Scientist: An isoleucine juts from a helix at this site on the addiction module toxin RelE from Caulobacteraceae, offering a hydrophobic surface beside charged neighbours. I want to know what a minibinder needs there.

The target sequence, possibly one domain of the protein, is: MDGRRLKAIWTPQAQAELEDGVNFIARDNISAAIATEDRVLASAAGLRDFPNKGRARPDGRRELVVAATPFLLVYRVEHDSVLILRVWHTSREPQA

The starting binder is: SREEQIKILNALIAEASESLAGAEKMLASGDDDDKDEIIAAFKRVIGVAKLIIDYIRQNNDPDDEEAKALIAKLEEIIAAAEKGIKEAEAQ

Predicted complex (target, then binder):
């Protein structure tokens, strides 16, 4: 029995959304941008150990608000991985 | 202000240097079970340094001598972290 932690895998869309969100913050406050990115990356890494931490949605995805940031992670738990699908900005919540 | 910006940037570069040293200490301890964590630590140093470089370039004249000096120091940090990744991968 393989006791390894799940892998955290980021889609290209989630990677781009994180980069865009961090760069937007950096315009005003580079220190805050670095700290925010650290929090998002740490929260995503934590899902490897606690994949069910985020709120379940009817469509099979999960959502985790990243504390002390304006972001939430949309992800799906796979057999061997947690697939990070989106990084949403909570003040710009996308429709549906 | 420029004086405040330079103070902030120097503090961030010092923090990146400290993070690099921490990753190098992990590498020097030689624990094979920590290989992935060591590589991740070096990669984060690189990511932060690149973000700071991008910020400096977006907010300063490319001919600004003080900005160029800060970027050069960050590039040295990146090179050292890349060397650390290669050393960790060889173990």

How do they meet?

Colleague: All the structures and outcomes here are computed, so they are plausible forecasts that no measurement has checked. Leu12 on the binder's first helix joins Val48, Leu51, Ile52 and Tyr55 on its second to cover a patch formed by target Val22, Ile30 and Ile34. Nearby, binder Arg44 pairs with target Glu37 and Asp38.

Scientist: What does Arg44Glu do to this binder?

Colleague: Predicted binding is far weaker. Besides its salt bridges, the arginine hydrogen-bonds to the backbone of target Ile34 and lies against Leu41. With glutamate, no reliable binding arrangement emerges, probably because a negative charge now faces the target's acids. The starting sequence remains the working design.

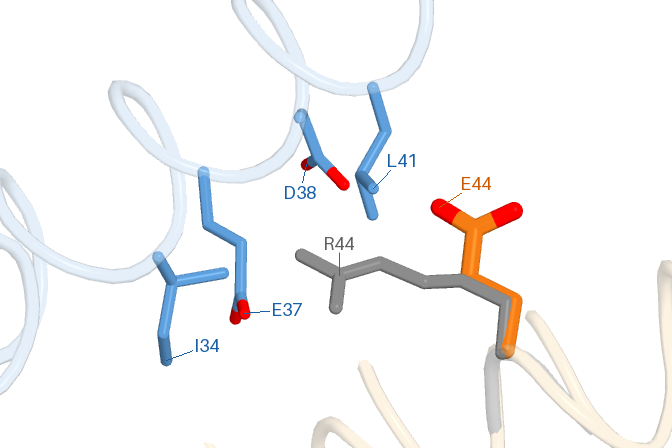
Arg44Glu overlaid on the earlier pose, with the old side chain gray, the new one orange, and target Ile34, Glu37, Asp38 and Leu41 blue. Only one of the repeated predictions is pictured each time, with dashes for its possible hydrogen bonds; the text counts only contacts that most of the models share.

Scientist: And Ala40Leu with Arg44Phe, both in the second helix?

Colleague: The calculation disfavors that candidate. The binder shifts: Leu40 reaches target Trp10 where alanine had no steady partner, Phe44 rests on target Leu41, and binder Glu37 pairs with target Arg48. These gains may not repay the loss of Arg44's salt bridges, though the substitutions' effects can't be separated. Neither is kept.

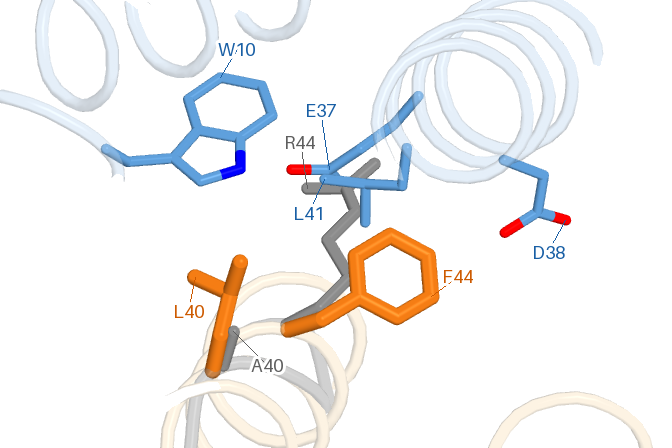
Ala40Leu and Arg44Phe, with the old binder overlaid on the new pose, near target Trp10, Glu37, Asp38 and Leu41.

Scientist: What about Ile52Thr, further along that helix?

Colleague: It makes predicted binding much weaker. Binder Ile52 sits against target Ile34, and with threonine the complex is no longer placed with confidence. Threonine is also branched, but shorter and polar, so it likely covers that hydrophobic side chain poorly.

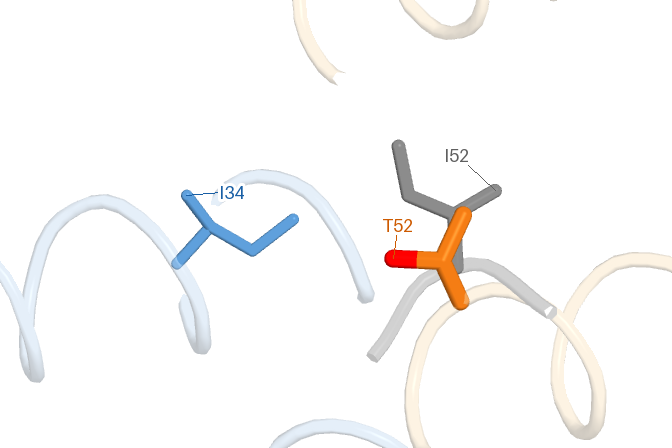
Ile52Thr beside target Ile34.

Scientist: How does Ala40Leu fare alongside Val48Ala?

Colleague: Predicted binding is stronger, and this becomes the working design. Ala48 still contacts target Ile34, while Leu40 grazes target Leu41, Ala45 and Arg48. Binder Glu37 gains salt bridges to target Arg5 and Arg48, and binder Leu51 reaches target Asn23. Arg44 lets go of target Glu37 and Leu41 but holds Asp38. A smaller residue at 48 may let the helix settle differently, but neither substitution can take the credit alone.

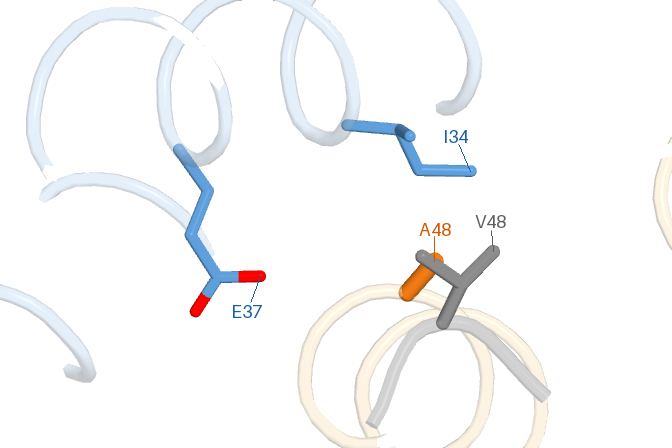
Val48Ala with target Ile34 and Glu37.

Scientist: Suppose that new alanine changes again, as Ala48Glu.

Colleague: That is strongly disfavored by the calculation. Alanine fits against target Ile34, whereas glutamate leaves the binder without a dependable position. It presumably forces a longer, charged group into a hydrophobic contact close to the target's acidic Glu37 and Asp38.

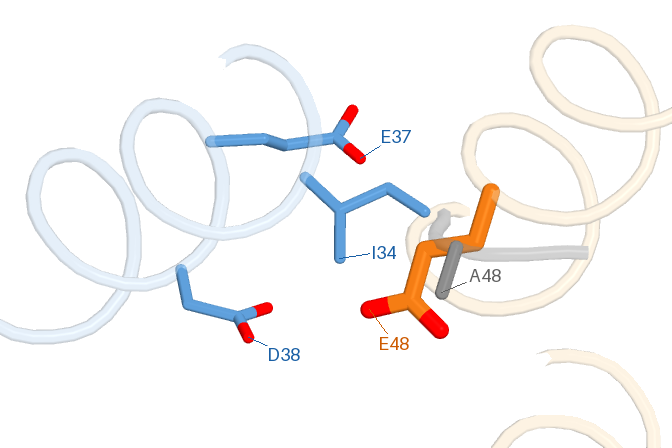
Ala48Glu near target Ile34, Glu37 and Asp38.

Scientist: What happens with Glu37Leu and Leu51Tyr in the binder's second helix?

Colleague: Far weaker binding is predicted, with no trustworthy model of the complex. Leucine cannot reproduce the glutamate's salt bridges to target Arg5 and Arg48. Tyrosine may also be too bulky for the place Leu51 occupies among target Val22, Asn23, Ala33, Ile34 and Glu37. Either substitution could be responsible, or both.

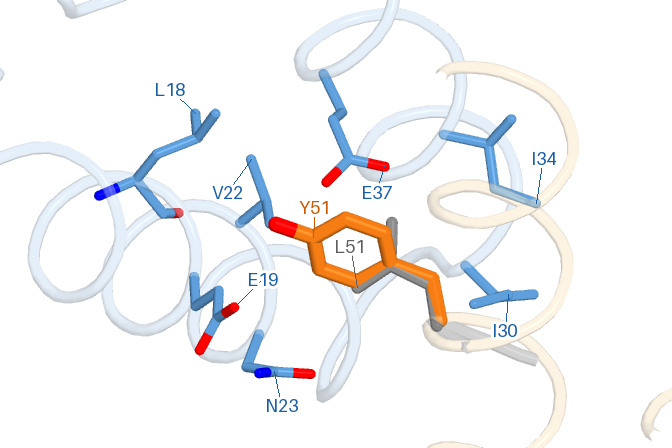
Leu51Tyr overlaid on the earlier pose, among target Leu18, Glu19, Val22, Asn23, Ile30, Ile34 and Glu37.

Scientist: Over on the first helix, how about Leu12Phe?

Colleague: The calculation heavily disfavors it. Leu12 nestles against target Ile30 and Ile34, but the phenylalanine candidate finds no convincing fit. Both residues are hydrophobic, which suggests shape is the issue: a broad, rigid ring may not go where a branched chain does.

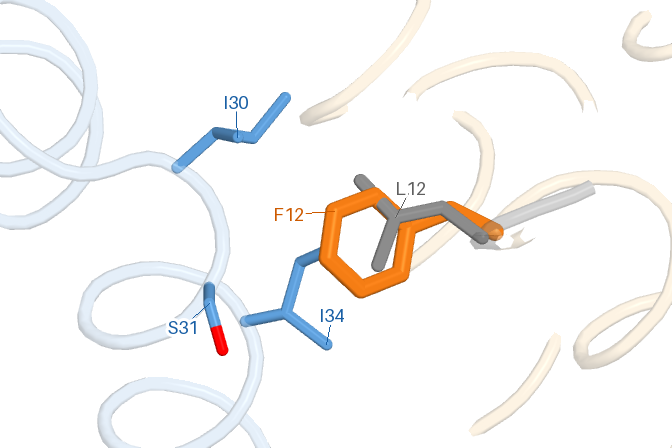
Leu12Phe beside target Ile30, Ser31 and Ile34.

Scientist: And Ser19Arg, on the same helix?

Colleague: Predicted binding is about the same, so serine stays. It has no steady target partner, while arginine forms a salt bridge with target Asp38. Binder Leu40 also settles onto target Leu41, but Leu12 loses target Ile34. The gains and the loss may cancel.

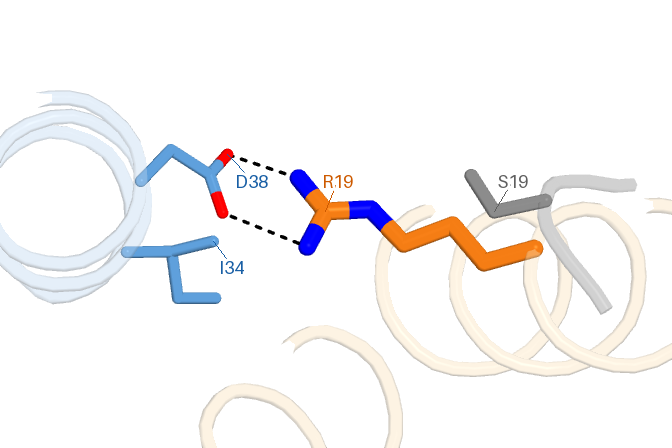
Ser19Arg with target Ile34 and Asp38.

Scientist: Back on the second helix, what does Leu40Glu do?

Colleague: It leaves predicted binding much weaker. Leu40 only brushes target Leu41, Ala45 and Arg48, yet with glutamate the binder's placement becomes uncertain. Such light contacts don't explain so large an effect. Perhaps a charge is costly beside the target's leucine and alanine, even with an arginine nearby.

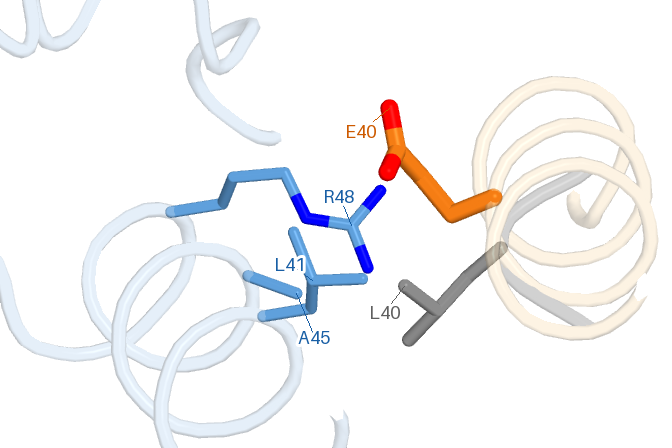
Leu40Glu near target Leu41, Ala45 and Arg48.

Scientist: How does the calculation treat Arg44Tyr?

Colleague: It is disfavored by a wide margin. In the working design, Arg44 forms a salt bridge with target Asp38, and with tyrosine no binding mode is clearly defined. A tyrosine hydroxyl can hydrogen-bond, but it lacks the positive charge that this acidic spot seems to need.

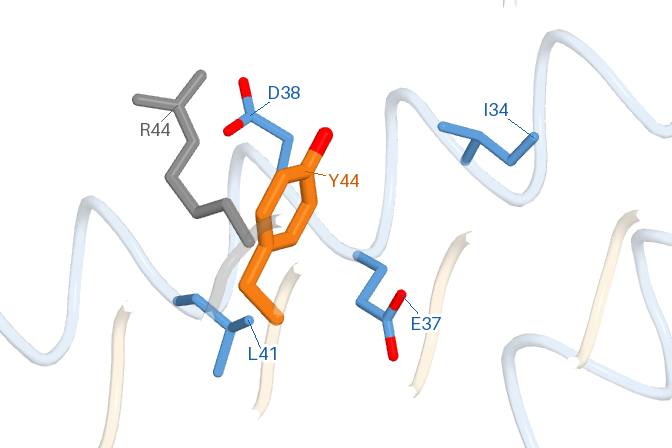
Arg44Tyr with target Ile34, Glu37, Asp38 and Leu41.

Scientist: Take Asp54Gln and Tyr55Met together, late in the second helix.

Colleague: Binding is predicted to be far weaker. Binder Asp54 lightly touches target Asn23, and Tyr55 leans on target Ile30, while the candidate has no reliable arrangement to compare. Flexible methionine may cover the isoleucine less well than a ring does, but the glutamine could also contribute.

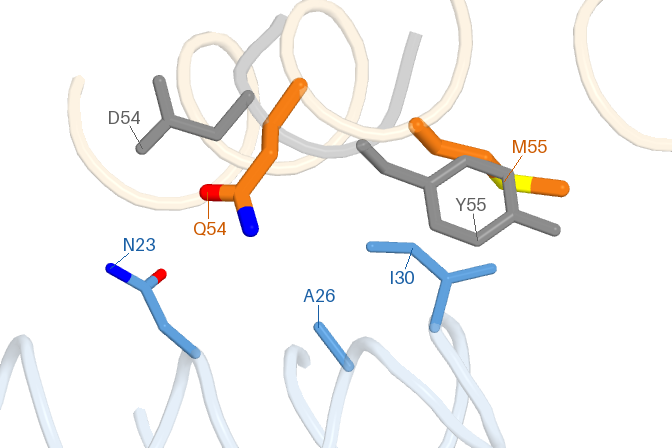
Asp54Gln and Tyr55Met near target Asn23, Ala26 and Ile30.

Scientist: What comes of Glu37Asp on the binder?

Colleague: It is favored by the calculation and joins the working design. Aspartate makes the same salt bridges as glutamate, to target Arg5 and Arg48, so the contacts alone don't explain the gain. Its shorter side chain might hold the charge in place with less flexibility to lose on binding.

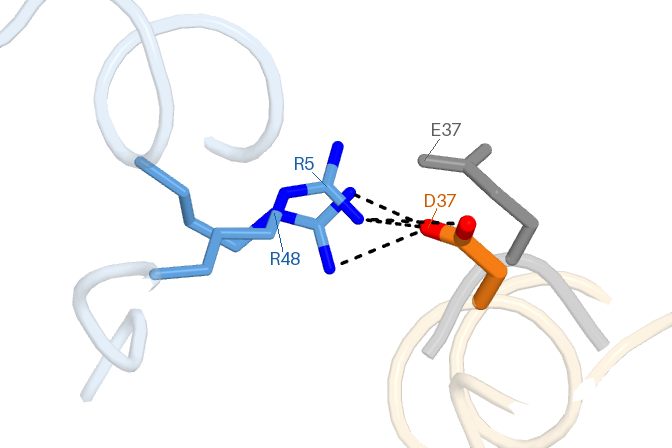
Binder Glu37Asp with target Arg5 and Arg48.

Scientist: From there, what about Asp32Val, in a binder loop, plus Arg44Phe?

Colleague: That pair gives much weaker predicted binding. Neither aspartate nor valine at 32 makes steady contact with the target. At 44, the packing and salt bridge with target Asp38 give way to glancing contacts with Asp38 and Leu41. The lost charge pair is the likelier cause, although this candidate can't exclude an effect of the loop.

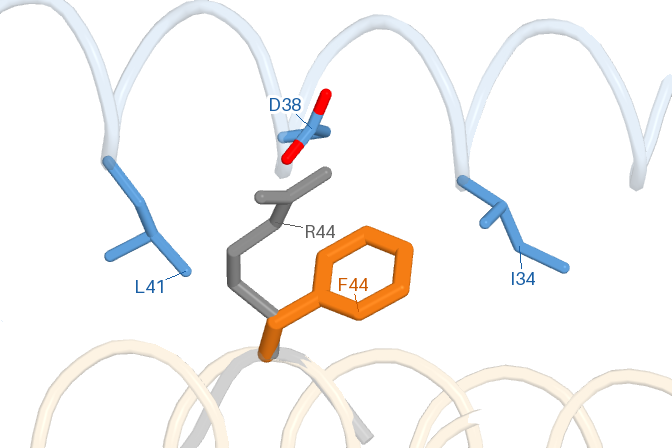
Arg44Phe beside target Ile34, Asp38 and Leu41.

Scientist: And Asp37Asn combined with Ile52Ala?

Colleague: The calculation sharply disfavors the combination and cannot place the binder reliably. Asparagine keeps roughly the shape of Asp37 but removes the charge that pairs with target Arg5 and Arg48. Alanine removes most of the side chain that Ile52 lays against target Ile34. Both losses are plausible causes, and their shares are unknown.

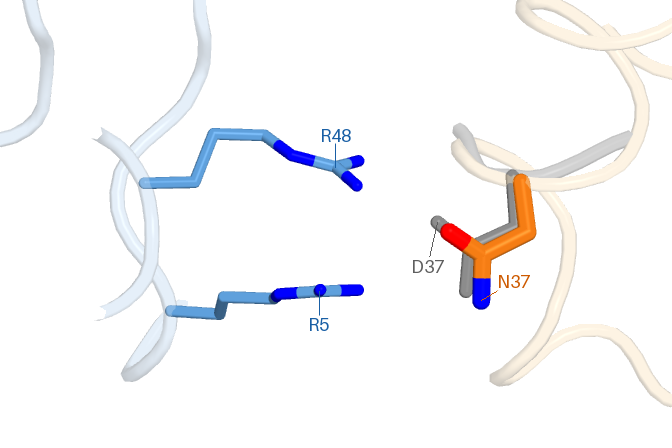
Asp37Asn overlaid on the earlier pose, near target Arg5 and Arg48.

Scientist: What does Arg44Phe do by itself?

Colleague: Predicted binding is far weaker, so this substitution needs no loop change to do harm. The ring lies against target Asp38, Leu41 and Ala42, and binder Leu40 gains contact with target Ala45. However, the salt bridge to Asp38 disappears, as does one between binder Asp34 and target Arg5. Added packing apparently doesn't replace those charge pairs.

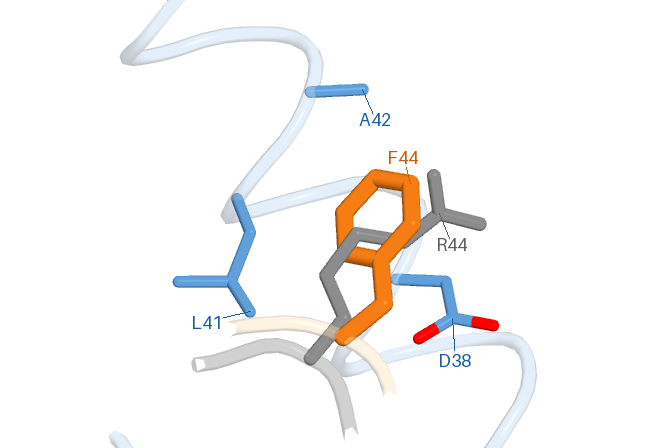
Arg44Phe with target Asp38, Leu41 and Ala42.

Scientist: How does Asp37Gln compare with the working design?

Colleague: It is strongly disfavored in the calculation. Aspartate bridges target Arg5 and Arg48, whereas glutamine merely skims Arg48. Binder Asp36 picks up a salt bridge to that arginine, but binder Asp34 loses its own to Arg5. Since the similarly sized glutamate can make both bridges from position 37, the missing charge is probably the main problem.

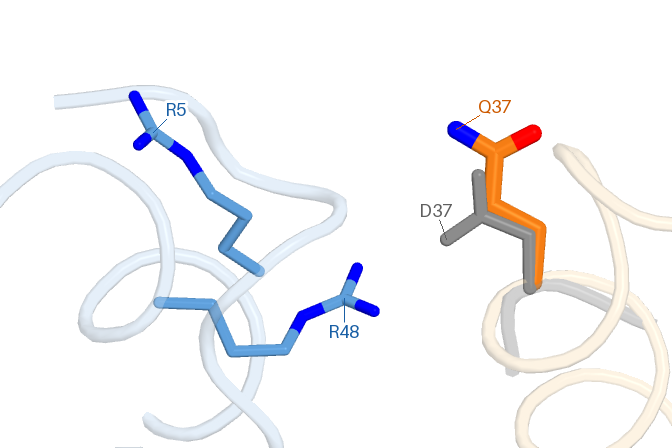
Asp37Gln beside target Arg5 and Arg48.

Scientist: What does Ser19Arg do now that the binder carries Asp37?

Colleague: Predicted binding is again essentially unchanged, and the substitution is left out. Arginine reaches target Asp38 for a salt bridge that serine lacks, while binder Leu12 again loses target Ile34. This looks like a trade of one contact for another.

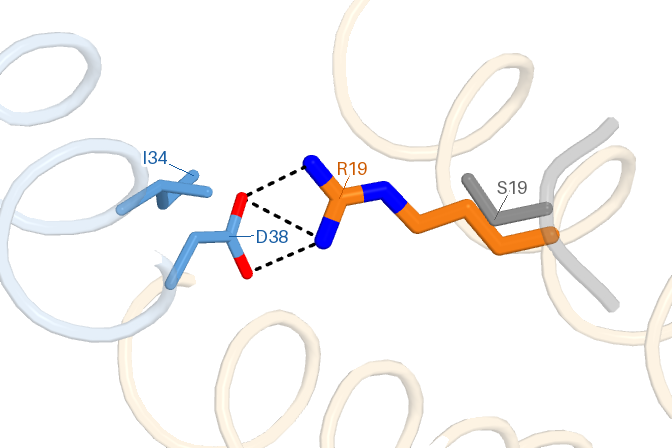
Ser19Arg near target Ile34 and Asp38.

Scientist: And Ile8Leu, early in the first helix?

Colleague: The calculation has no real preference, so Ile8 stays. Isoleucine makes no lasting target contact, and leucine only just reaches target Ile30 and Ser31. A swap between similar residues at the rim probably buries too little extra surface to matter.

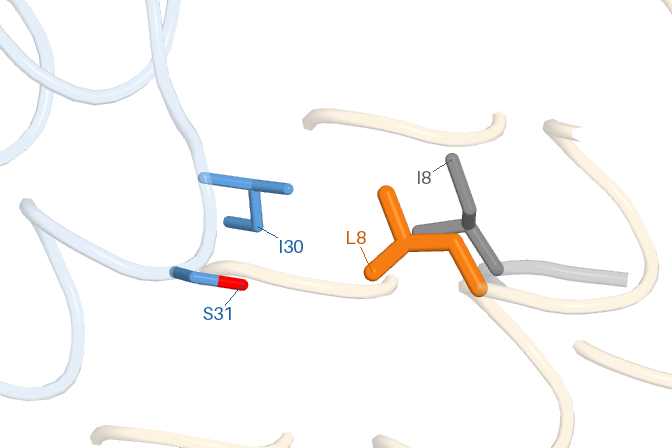
Ile8Leu with target Ile30 and Ser31.

Scientist: What about Asp54Asn on the second helix?

Colleague: Stronger binding is predicted, and the substitution is kept. Where aspartate barely meets target Asn23, asparagine rests against it and forms a hydrogen bond. An amide can both donate and accept hydrogen bonds and is easier to shield from water than a carboxylate, which likely suits this neutral partner.

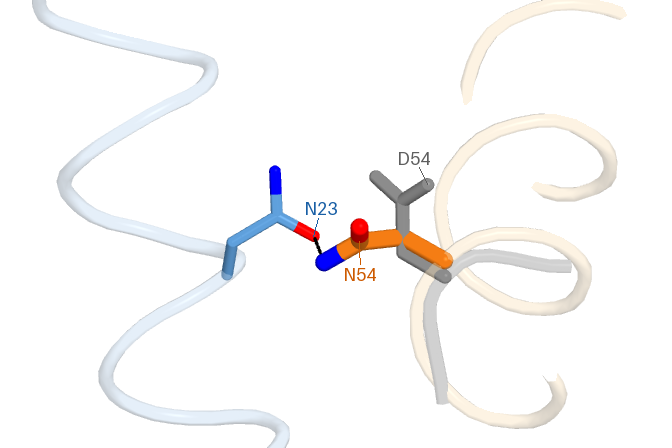
Asp54Asn beside target Asn23.

Scientist: Which design comes out best overall?

Colleague: The one carrying Glu37Asp, Ala40Leu, Val48Ala and Asp54Asn. Its predicted binding is far stronger than the starting binder's, and its interface is modelled with confidence.

Its sequence is: SREEQIKILNALIAEASESLAGAEKMLASGDDDDKDDIILAFKRVIGAAKLIINYIRQNNDPDDEEAKALIAKLEEIIAAAEKGIKEAEAQ

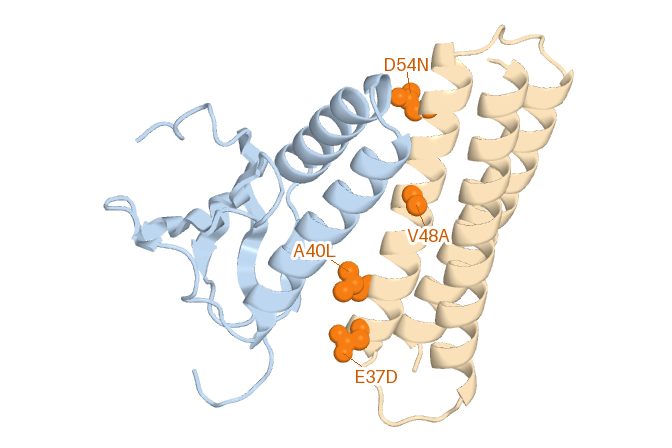
The whole final complex, with the target pale blue, the binder pale orange, and side chains that differ from the start as orange spheres.

Scientist: So what does this target want from a binder?

Colleague: The predictions favor a closely fitted hydrophobic centre, with binder Leu12, Leu51, Ile52 and Tyr55 covering the patch around target Ile30 and Ile34. They also favor a small alanine at 48 together with leucine at 40, though that benefit is seen only for the pair.

Around that centre, they favor matched polar partners. Binder Arg44 supplies a positive charge for target Asp38. A short acid at binder position 37 meets target Arg5 and Arg48, supported by binder Asp34 pairing with target Arg5 and binder Asp36 with target Lys7. A neutral asparagine at 54 suits target Asn23.

The calculations argue against phenylalanine at binder position 12, threonine at 52, glutamate at 40 or 48, an acid or an aromatic ring at 44, and removing the charge at 37. Extra contacts from positions 8 and 19 bring no clear predicted gain. What they favor is keeping the hydrophobic fit and the charge pairs intact while refining side-chain length and hydrogen bonding around them.